Substitutions in a nanobody designed against RimM

Target, the PRC barrel domain of ribosome maturation factor RimM from Rhodococcus jostii: PDEFYDHELEGLSVRLADGTEVGTVIEVLHSAAGELLSIRRAGDQSGELLVPFVAAIVTSVSVADGVALIDPPEGL

Starting binder, a nanobody (VHH): EVQLVESGGGVVQPGGSLRLSCAASGFTFSRYLMYWYRQAAGIERELIAYIVMEGITKYVDSVKGRFTISRDNSENTMYLQMNSLRAEDTGLYYCARSREAFPGIYDVGEEPGHWGQGTLVTVSS

In silico complex, binder last:
Amino acid sequence: PDEFYDHELEGLSVRLADGTEVGTVIEVLHSAAGELLSIRRAGDQSGELLVPFVAAIVTSVSVADGVALIDPPEGL
Amino acid sequence: EVQLVESGGGVVQPGGSLRLSCAASGFTFSRYLMYWYRQAAGIERELIAYIVMEGITKYVDSVKGRFTISRDNSENTMYLQMNSLRAEDTGLYYCARSREAFPGIYDVGEEPGHWGQGTLVTVSS
């Protein structure tokens, strides 16, 4: 993914490529190994997902549309 | 074979400190989210802290400021430093590992993929 400020990512709707809603970004976690998006899950599956902010998984980010698309290697 | 072995539990007076260790083997330690859970008598296991890589830590409110989780990826070991211990901290403390490895997606609310045997912490006055 490209460089983004944390506040640009916080609040994005996270979806699969087919439009299925996954959740909402609540925090960007920073480490020496990279960044993770902390996601509050939507729907019946409450809880937190930690999604690596890497191009293989986060396939697009549109701050203007408020959406990030993910392609989980093993699904959800 | 994945193994998680806790140590460092014991009996301590209120206000005391203990340091727990979790020795890990059988997997690429640095790629996994690691957890500490505890279980008091008659209560389900509760997540108390987790650590993602060497820099990202999270805690439940009841232990925040008193407990510190850390990991040493070169030694395949996770630690829990417990300070200012209280009677309600008594319980069996478990080391646990996520189901997913980086760069997979971690589901913090999902049951961990592997558990240690637990180490008993007793805080008594």

The site centres on the target strand from E48 to P52, with which the binder's CDR3 loop forms backbone hydrogen bonds. CDR3 also reaches target R41 and the target's tail, P72 to L76, while CDR2 meets target E48 and residues from E27 to L36. Numbering is sequential along each chain, with no antibody scheme, and residues are the binder's unless marked as the target's. All structures and binding effects here are computed estimates that only experiments could confirm.

1. Q: G109, in CDR3, only grazes target E48. How would you characterise the impact of G109N on the bound state? A: The bound state is predicted to be essentially unaltered, so the starting design remains the running best. N109 hydrogen-bonds to the backbone of target E48, and CDR3 gains packing against target L36 and P52, while I105 leaves target L76. Added contacts need not amount to a net gain.

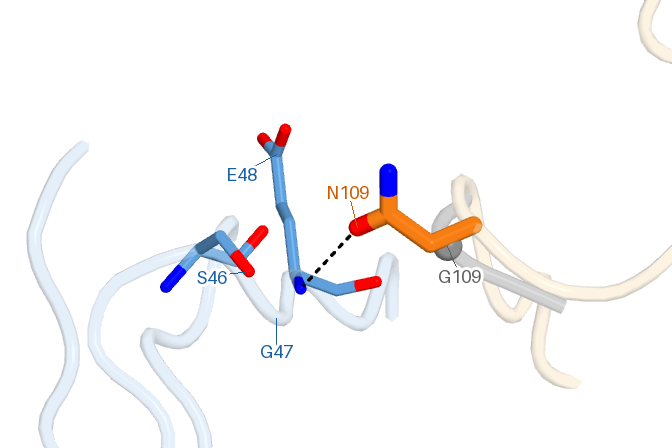
G109N beside target S46, G47 and E48, with the old side chain gray, the new one orange and target residues blue. Here and below, any dashes link polar atoms that lie close in one sampled model; the discussion ignores those that don't recur across predictions.

2. Q: E100, in CDR3, makes marginal contact with target E74. Would ordering E100R give me a better binder than I have now? A: Yes, a better binder is predicted, and this variant becomes the running best. R100 hydrogen-bonds to the backbone of target G75, though I105 loses contact with target I57. Arginine's reach and hydrogen-bond donors may suit the target's tail, at least in this design.

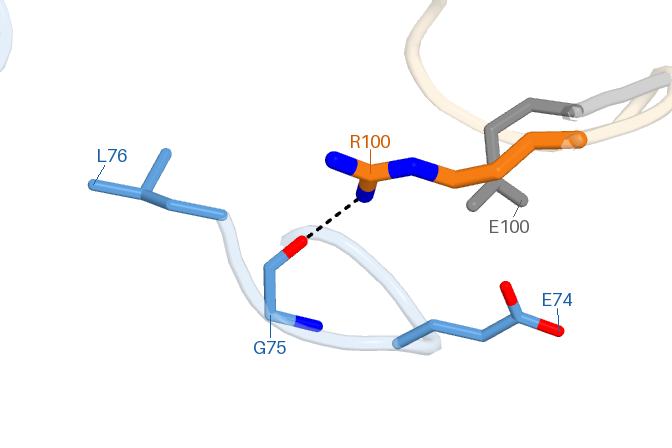
E100R with target E74, G75 and L76.

3. Q: I56, in CDR2, rests against target L29, H30, S31 and L36, while G104, in CDR3, skims target L50, P52 and P73. With I56F and G104V, is binding tightened or loosened? A: Loosened, by the look of the model, so neither is kept. F56 retains only target L29 and L36, and V104 meets target E74. The Y50 hydrogen bond and V108 packing at target E48 disappear, as does the salt bridge from K58 to target E27. Extra bulk may displace the binder, but either substitution could be responsible.

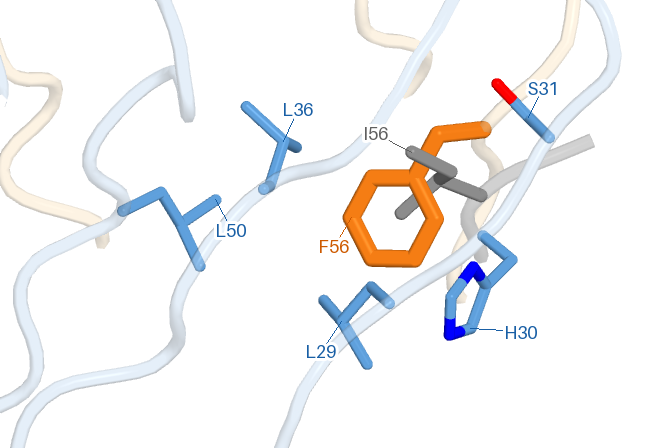
I56F with target L29, H30, S31, L36 and L50.

4. Q: Y50, in CDR2, hydrogen-bonds to target E48 and touches target L50. Y106, in CDR3, lies against that same leucine and pairs with its backbone. How do Y50K and Y106I affect the bound state? A: It is predicted to be destabilised, and the running best stands. K50 forms a salt bridge with target E48 and I106 keeps the backbone bond, but neither packs against target L50. CDR2 contacts also shift, with I56 leaving target H30 and S31. Losing aromatic cover over the leucine may matter, though the two effects cannot be separated.

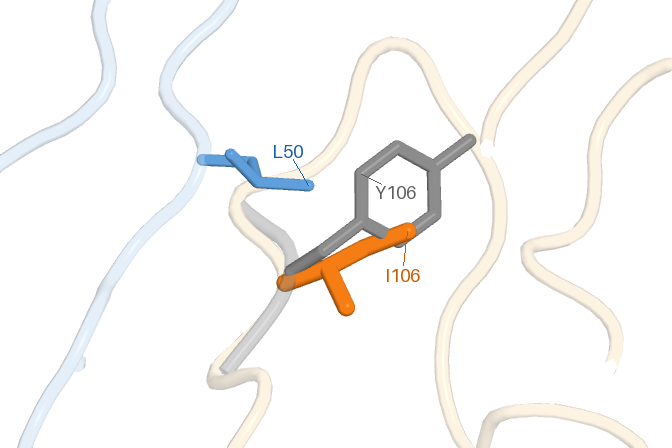
Y106I with target L50.

5. Q: Y106 meets target L50 through both packing and a backbone hydrogen bond. Would ordering Y106F give me a better binder? A: No, an equivalent binder is expected, so the substitution is set aside. F106 preserves both interactions, although Y50 slips off target L50. The hydroxyl at position 106 appears dispensable.

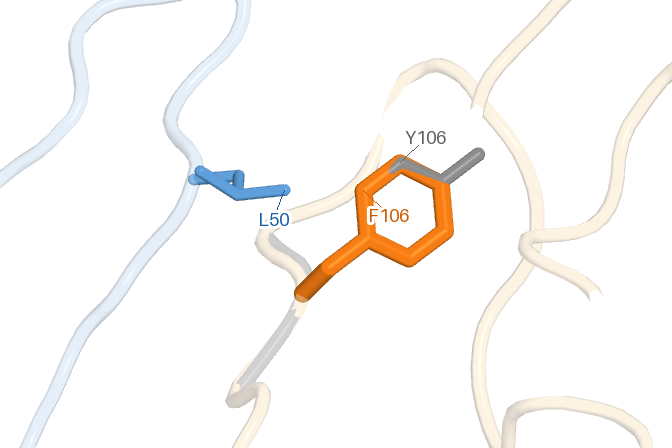
Y106F with target L50.

6. Q: F102, in CDR3, sits against target P52. With F102Y, is binding tightened or loosened? A: Tightened, according to the prediction, and F102Y joins E100R in the running best. Y102 keeps target P52 and adds packing against target L36. No hydrogen bond to the target appears for the new hydroxyl, so the benefit may come from how the ring settles on these nonpolar side chains.

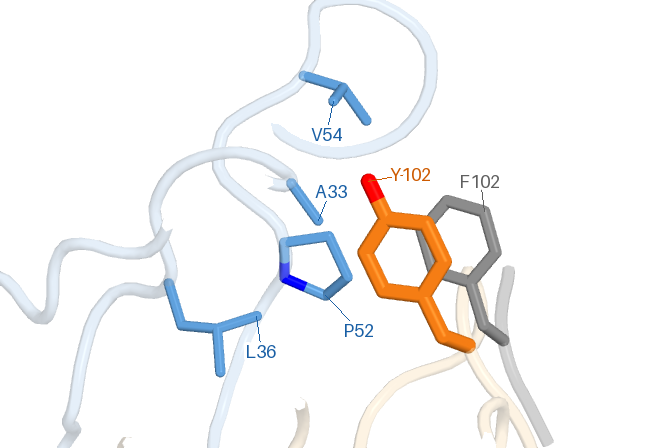
F102Y with target A33, L36, P52 and V54.

7. Q: G109 still only brushes target E48. With R100 and Y102 now present, what does G109N do to the bound state? A: The modelled bound state is about as stable as before, and glycine stays. N109 again bonds to the backbone of target E48, while E54 replaces M53 against target S31 and A33. The new bond may merely repay the cost of taking asparagine's amide out of water.

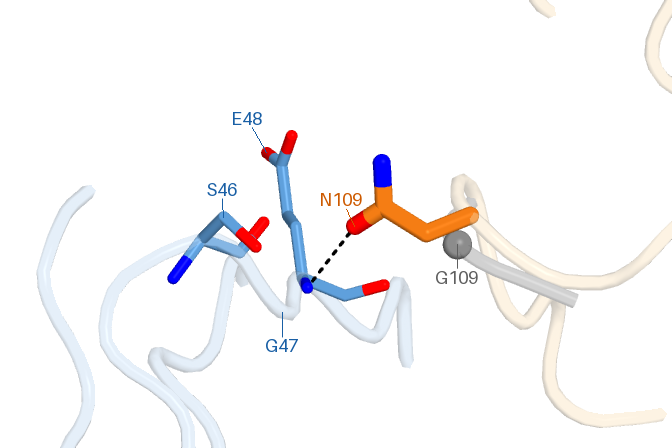
G109N with target S46, G47 and E48.

8. Q: In CDR2, V52 touches target L36 and K58 forms a salt bridge with target E27. Would ordering V52M with K58M give me a better binder? A: No, a far worse one is predicted, and both are dropped. M52 still meets target L36, but M58 finds no lasting partner, and Y50 loses its hydrogen bond to target E48. A new salt bridge from R100 to target E74 does not rescue the variant. Removing lysine's charge is a plausible cause, although the larger M52 may contribute.

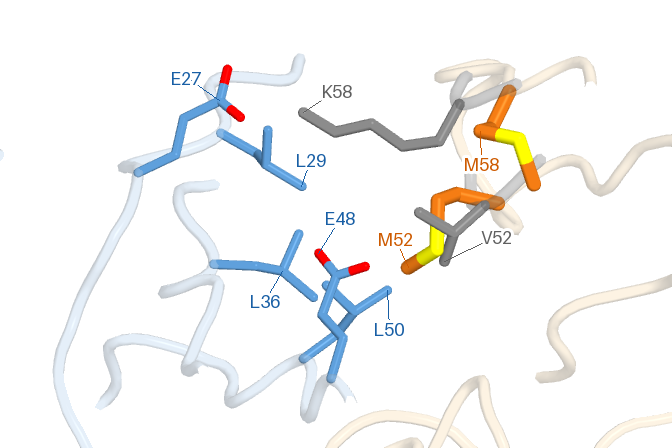
V52M and K58M with target E27, L29, L36, E48 and L50.

9. Q: Y50 hydrogen-bonds to target E48 and leans on target L50. With Y50H, is binding tightened or loosened? A: Seemingly neither, as computed, so tyrosine is retained. H50 has no persistent contact with the target, but K58 gains a salt bridge with target E48, which may compensate.

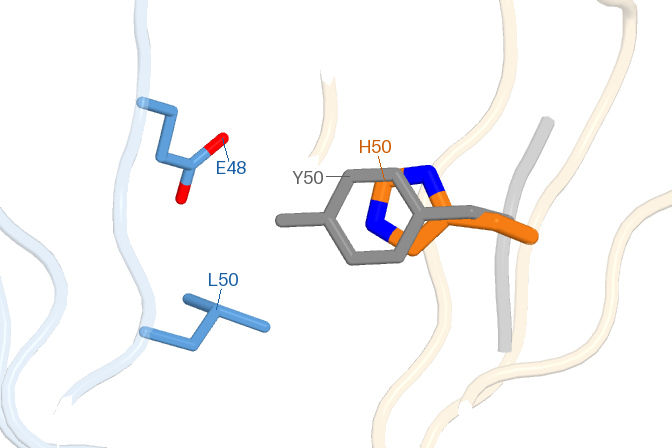
Y50H with target E48 and L50.

10. Q: R100 now hydrogen-bonds to the backbone of target G75 and L76. How would you characterise the impact of the reversal R100E? A: The bound state is predicted to be roughly unaltered, and arginine stays. E100 makes no consistent target contact, so the contacts do not explain why undoing an earlier gain costs so little. Arginine's advantage may depend on the surrounding sequence, which now includes Y102.

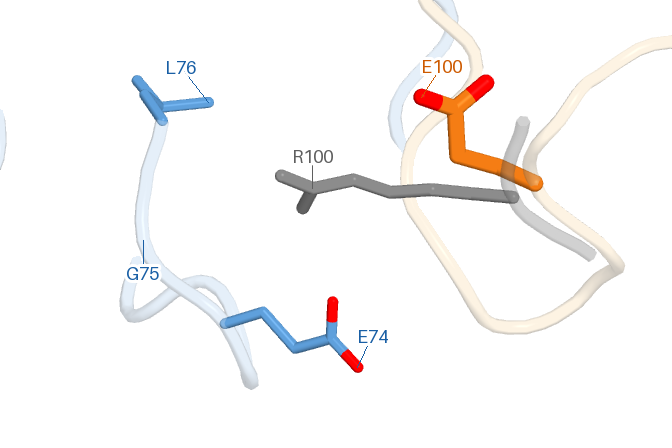
R100E with target E74, G75 and L76.

11. Q: Y50 still engages target E48 and L50. Would ordering Y50N give me a better binder? A: No, the prediction is a worse binder, and the running best is unchanged. N50 loses both contacts, K58 loses its salt bridge with target E27, and E54 takes over from M53 at target S31 and A33. Histidine gives up the same direct contacts without penalty, so the difference may lie in K58's salt bridges, or in a ring at position 50 supporting CDR2.

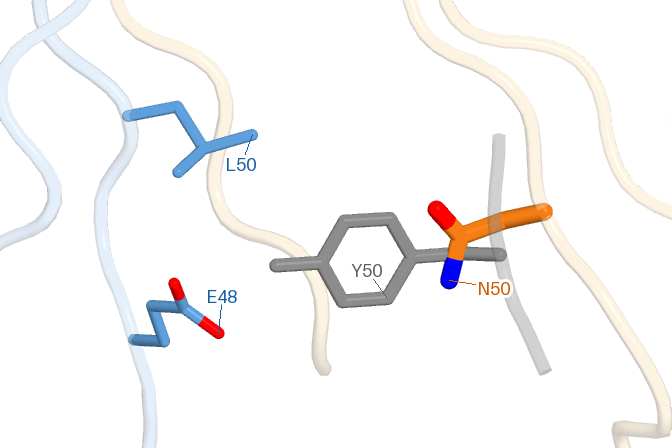
Y50N with target E48 and L50.

12. Q: R100 reaches the backbone of target G75 and L76. With R100N, is binding tightened or loosened? A: Neither, by the look of the prediction, so R100 is carried on. N100 scarcely reaches target E74, while I105 gains packing against target L76. As with glutamate, the result suggests that arginine's hydrogen bonds are not essential in this background.

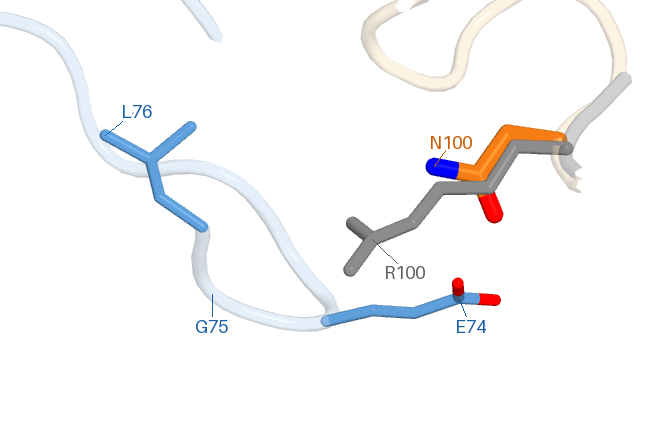
R100N with target E74, G75 and L76.

13. Q: Y106 packs against target L50 and pairs with its backbone, while G109 lightly touches target E48. What do Y106F and G109N together do to the bound state? A: It is predicted to be slightly stabilised, and both enter the running best. F106 keeps those interactions and adds target L36, which V52 releases. N109 bonds to the backbone of target E48. Neither substitution helps detectably alone, so two small benefits may be adding up, although Y106F is not tested alone alongside Y102.

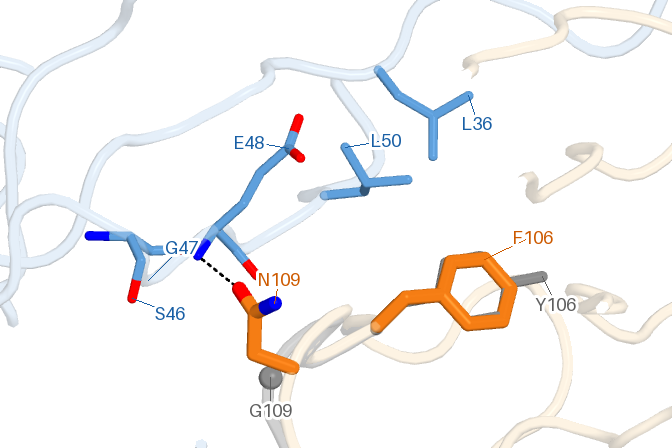
Y106F and G109N with target L36, S46, G47, E48 and L50.

14. Q: D107, in CDR3, forms a salt bridge with target R41 and touches target L49. Would ordering D107W give me a better binder? A: No, a worse binder is expected, so aspartate remains. W107 lies against target R41, L49 and L76, but the salt bridge is gone. So are the hydrogen bonds from Y50 to target E48 and from R100 to the backbone of target E74. Broader packing seems a poor exchange for these polar interactions.

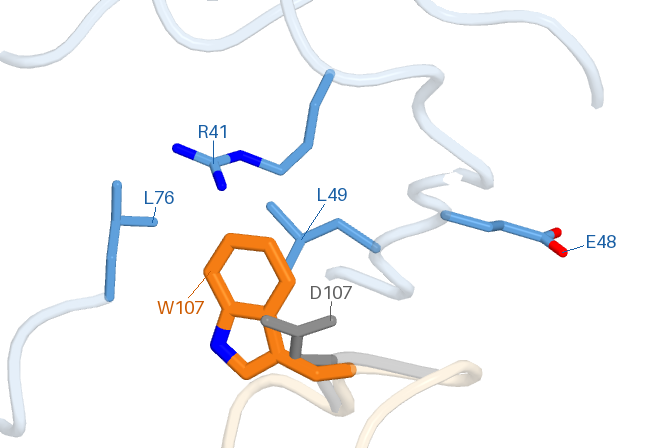
D107W with target R41, E48, L49 and L76.

The best design overall is variant 13, carrying E100R, F102Y, Y106F and G109N. It is predicted to be far better than the starting design, and its interface is modelled with confidence.

Final sequence: EVQLVESGGGVVQPGGSLRLSCAASGFTFSRYLMYWYRQAAGIERELIAYIVMEGITKYVDSVKGRFTISRDNSENTMYLQMNSLRAEDTGLYYCARSRRAYPGIFDVNEEPGHWGQGTLVTVSS

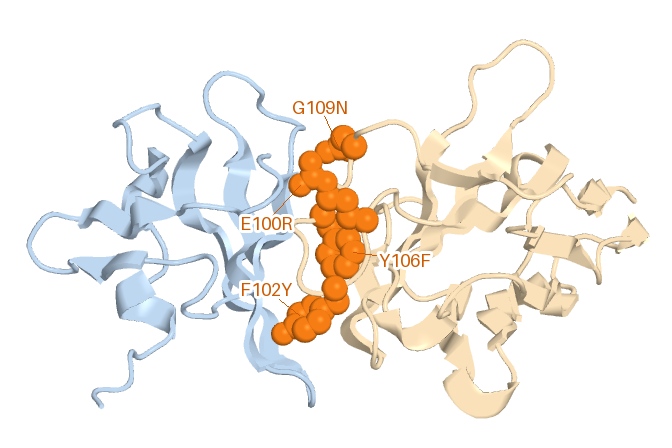
The final complex, with the target pale blue, the binder pale orange and the side chains that differ from the start as orange spheres.

The predictions favor a CDR3 that pairs with the target strand, through backbone bonds from positions 106 and 108 to target L50 and E48, and covers the nonpolar surface around it. I105 lies against target V51, I57 and P72, and V108 against target E48 and L50. At position 102, over target P52, tyrosine is preferred to phenylalanine. Either ring serves at 106, with a slight edge for phenylalanine combined with N109.

Around this core, the predictions favor complementary charges: K58 opposite target E27, and D107 opposite target R41. Every variant that loses either salt bridge fares worse, though other contacts change too. Position 50 accepts tyrosine or histidine. Arginine at 100 offers hydrogen bonds to the target's tail, but appears replaceable once Y102 is present.

The changes predicted to weaken binding, and so best avoided, are Y50N, D107W and three pairs whose members remain untested alone: I56F with G104V, Y50K with Y106I, and especially V52M with K58M.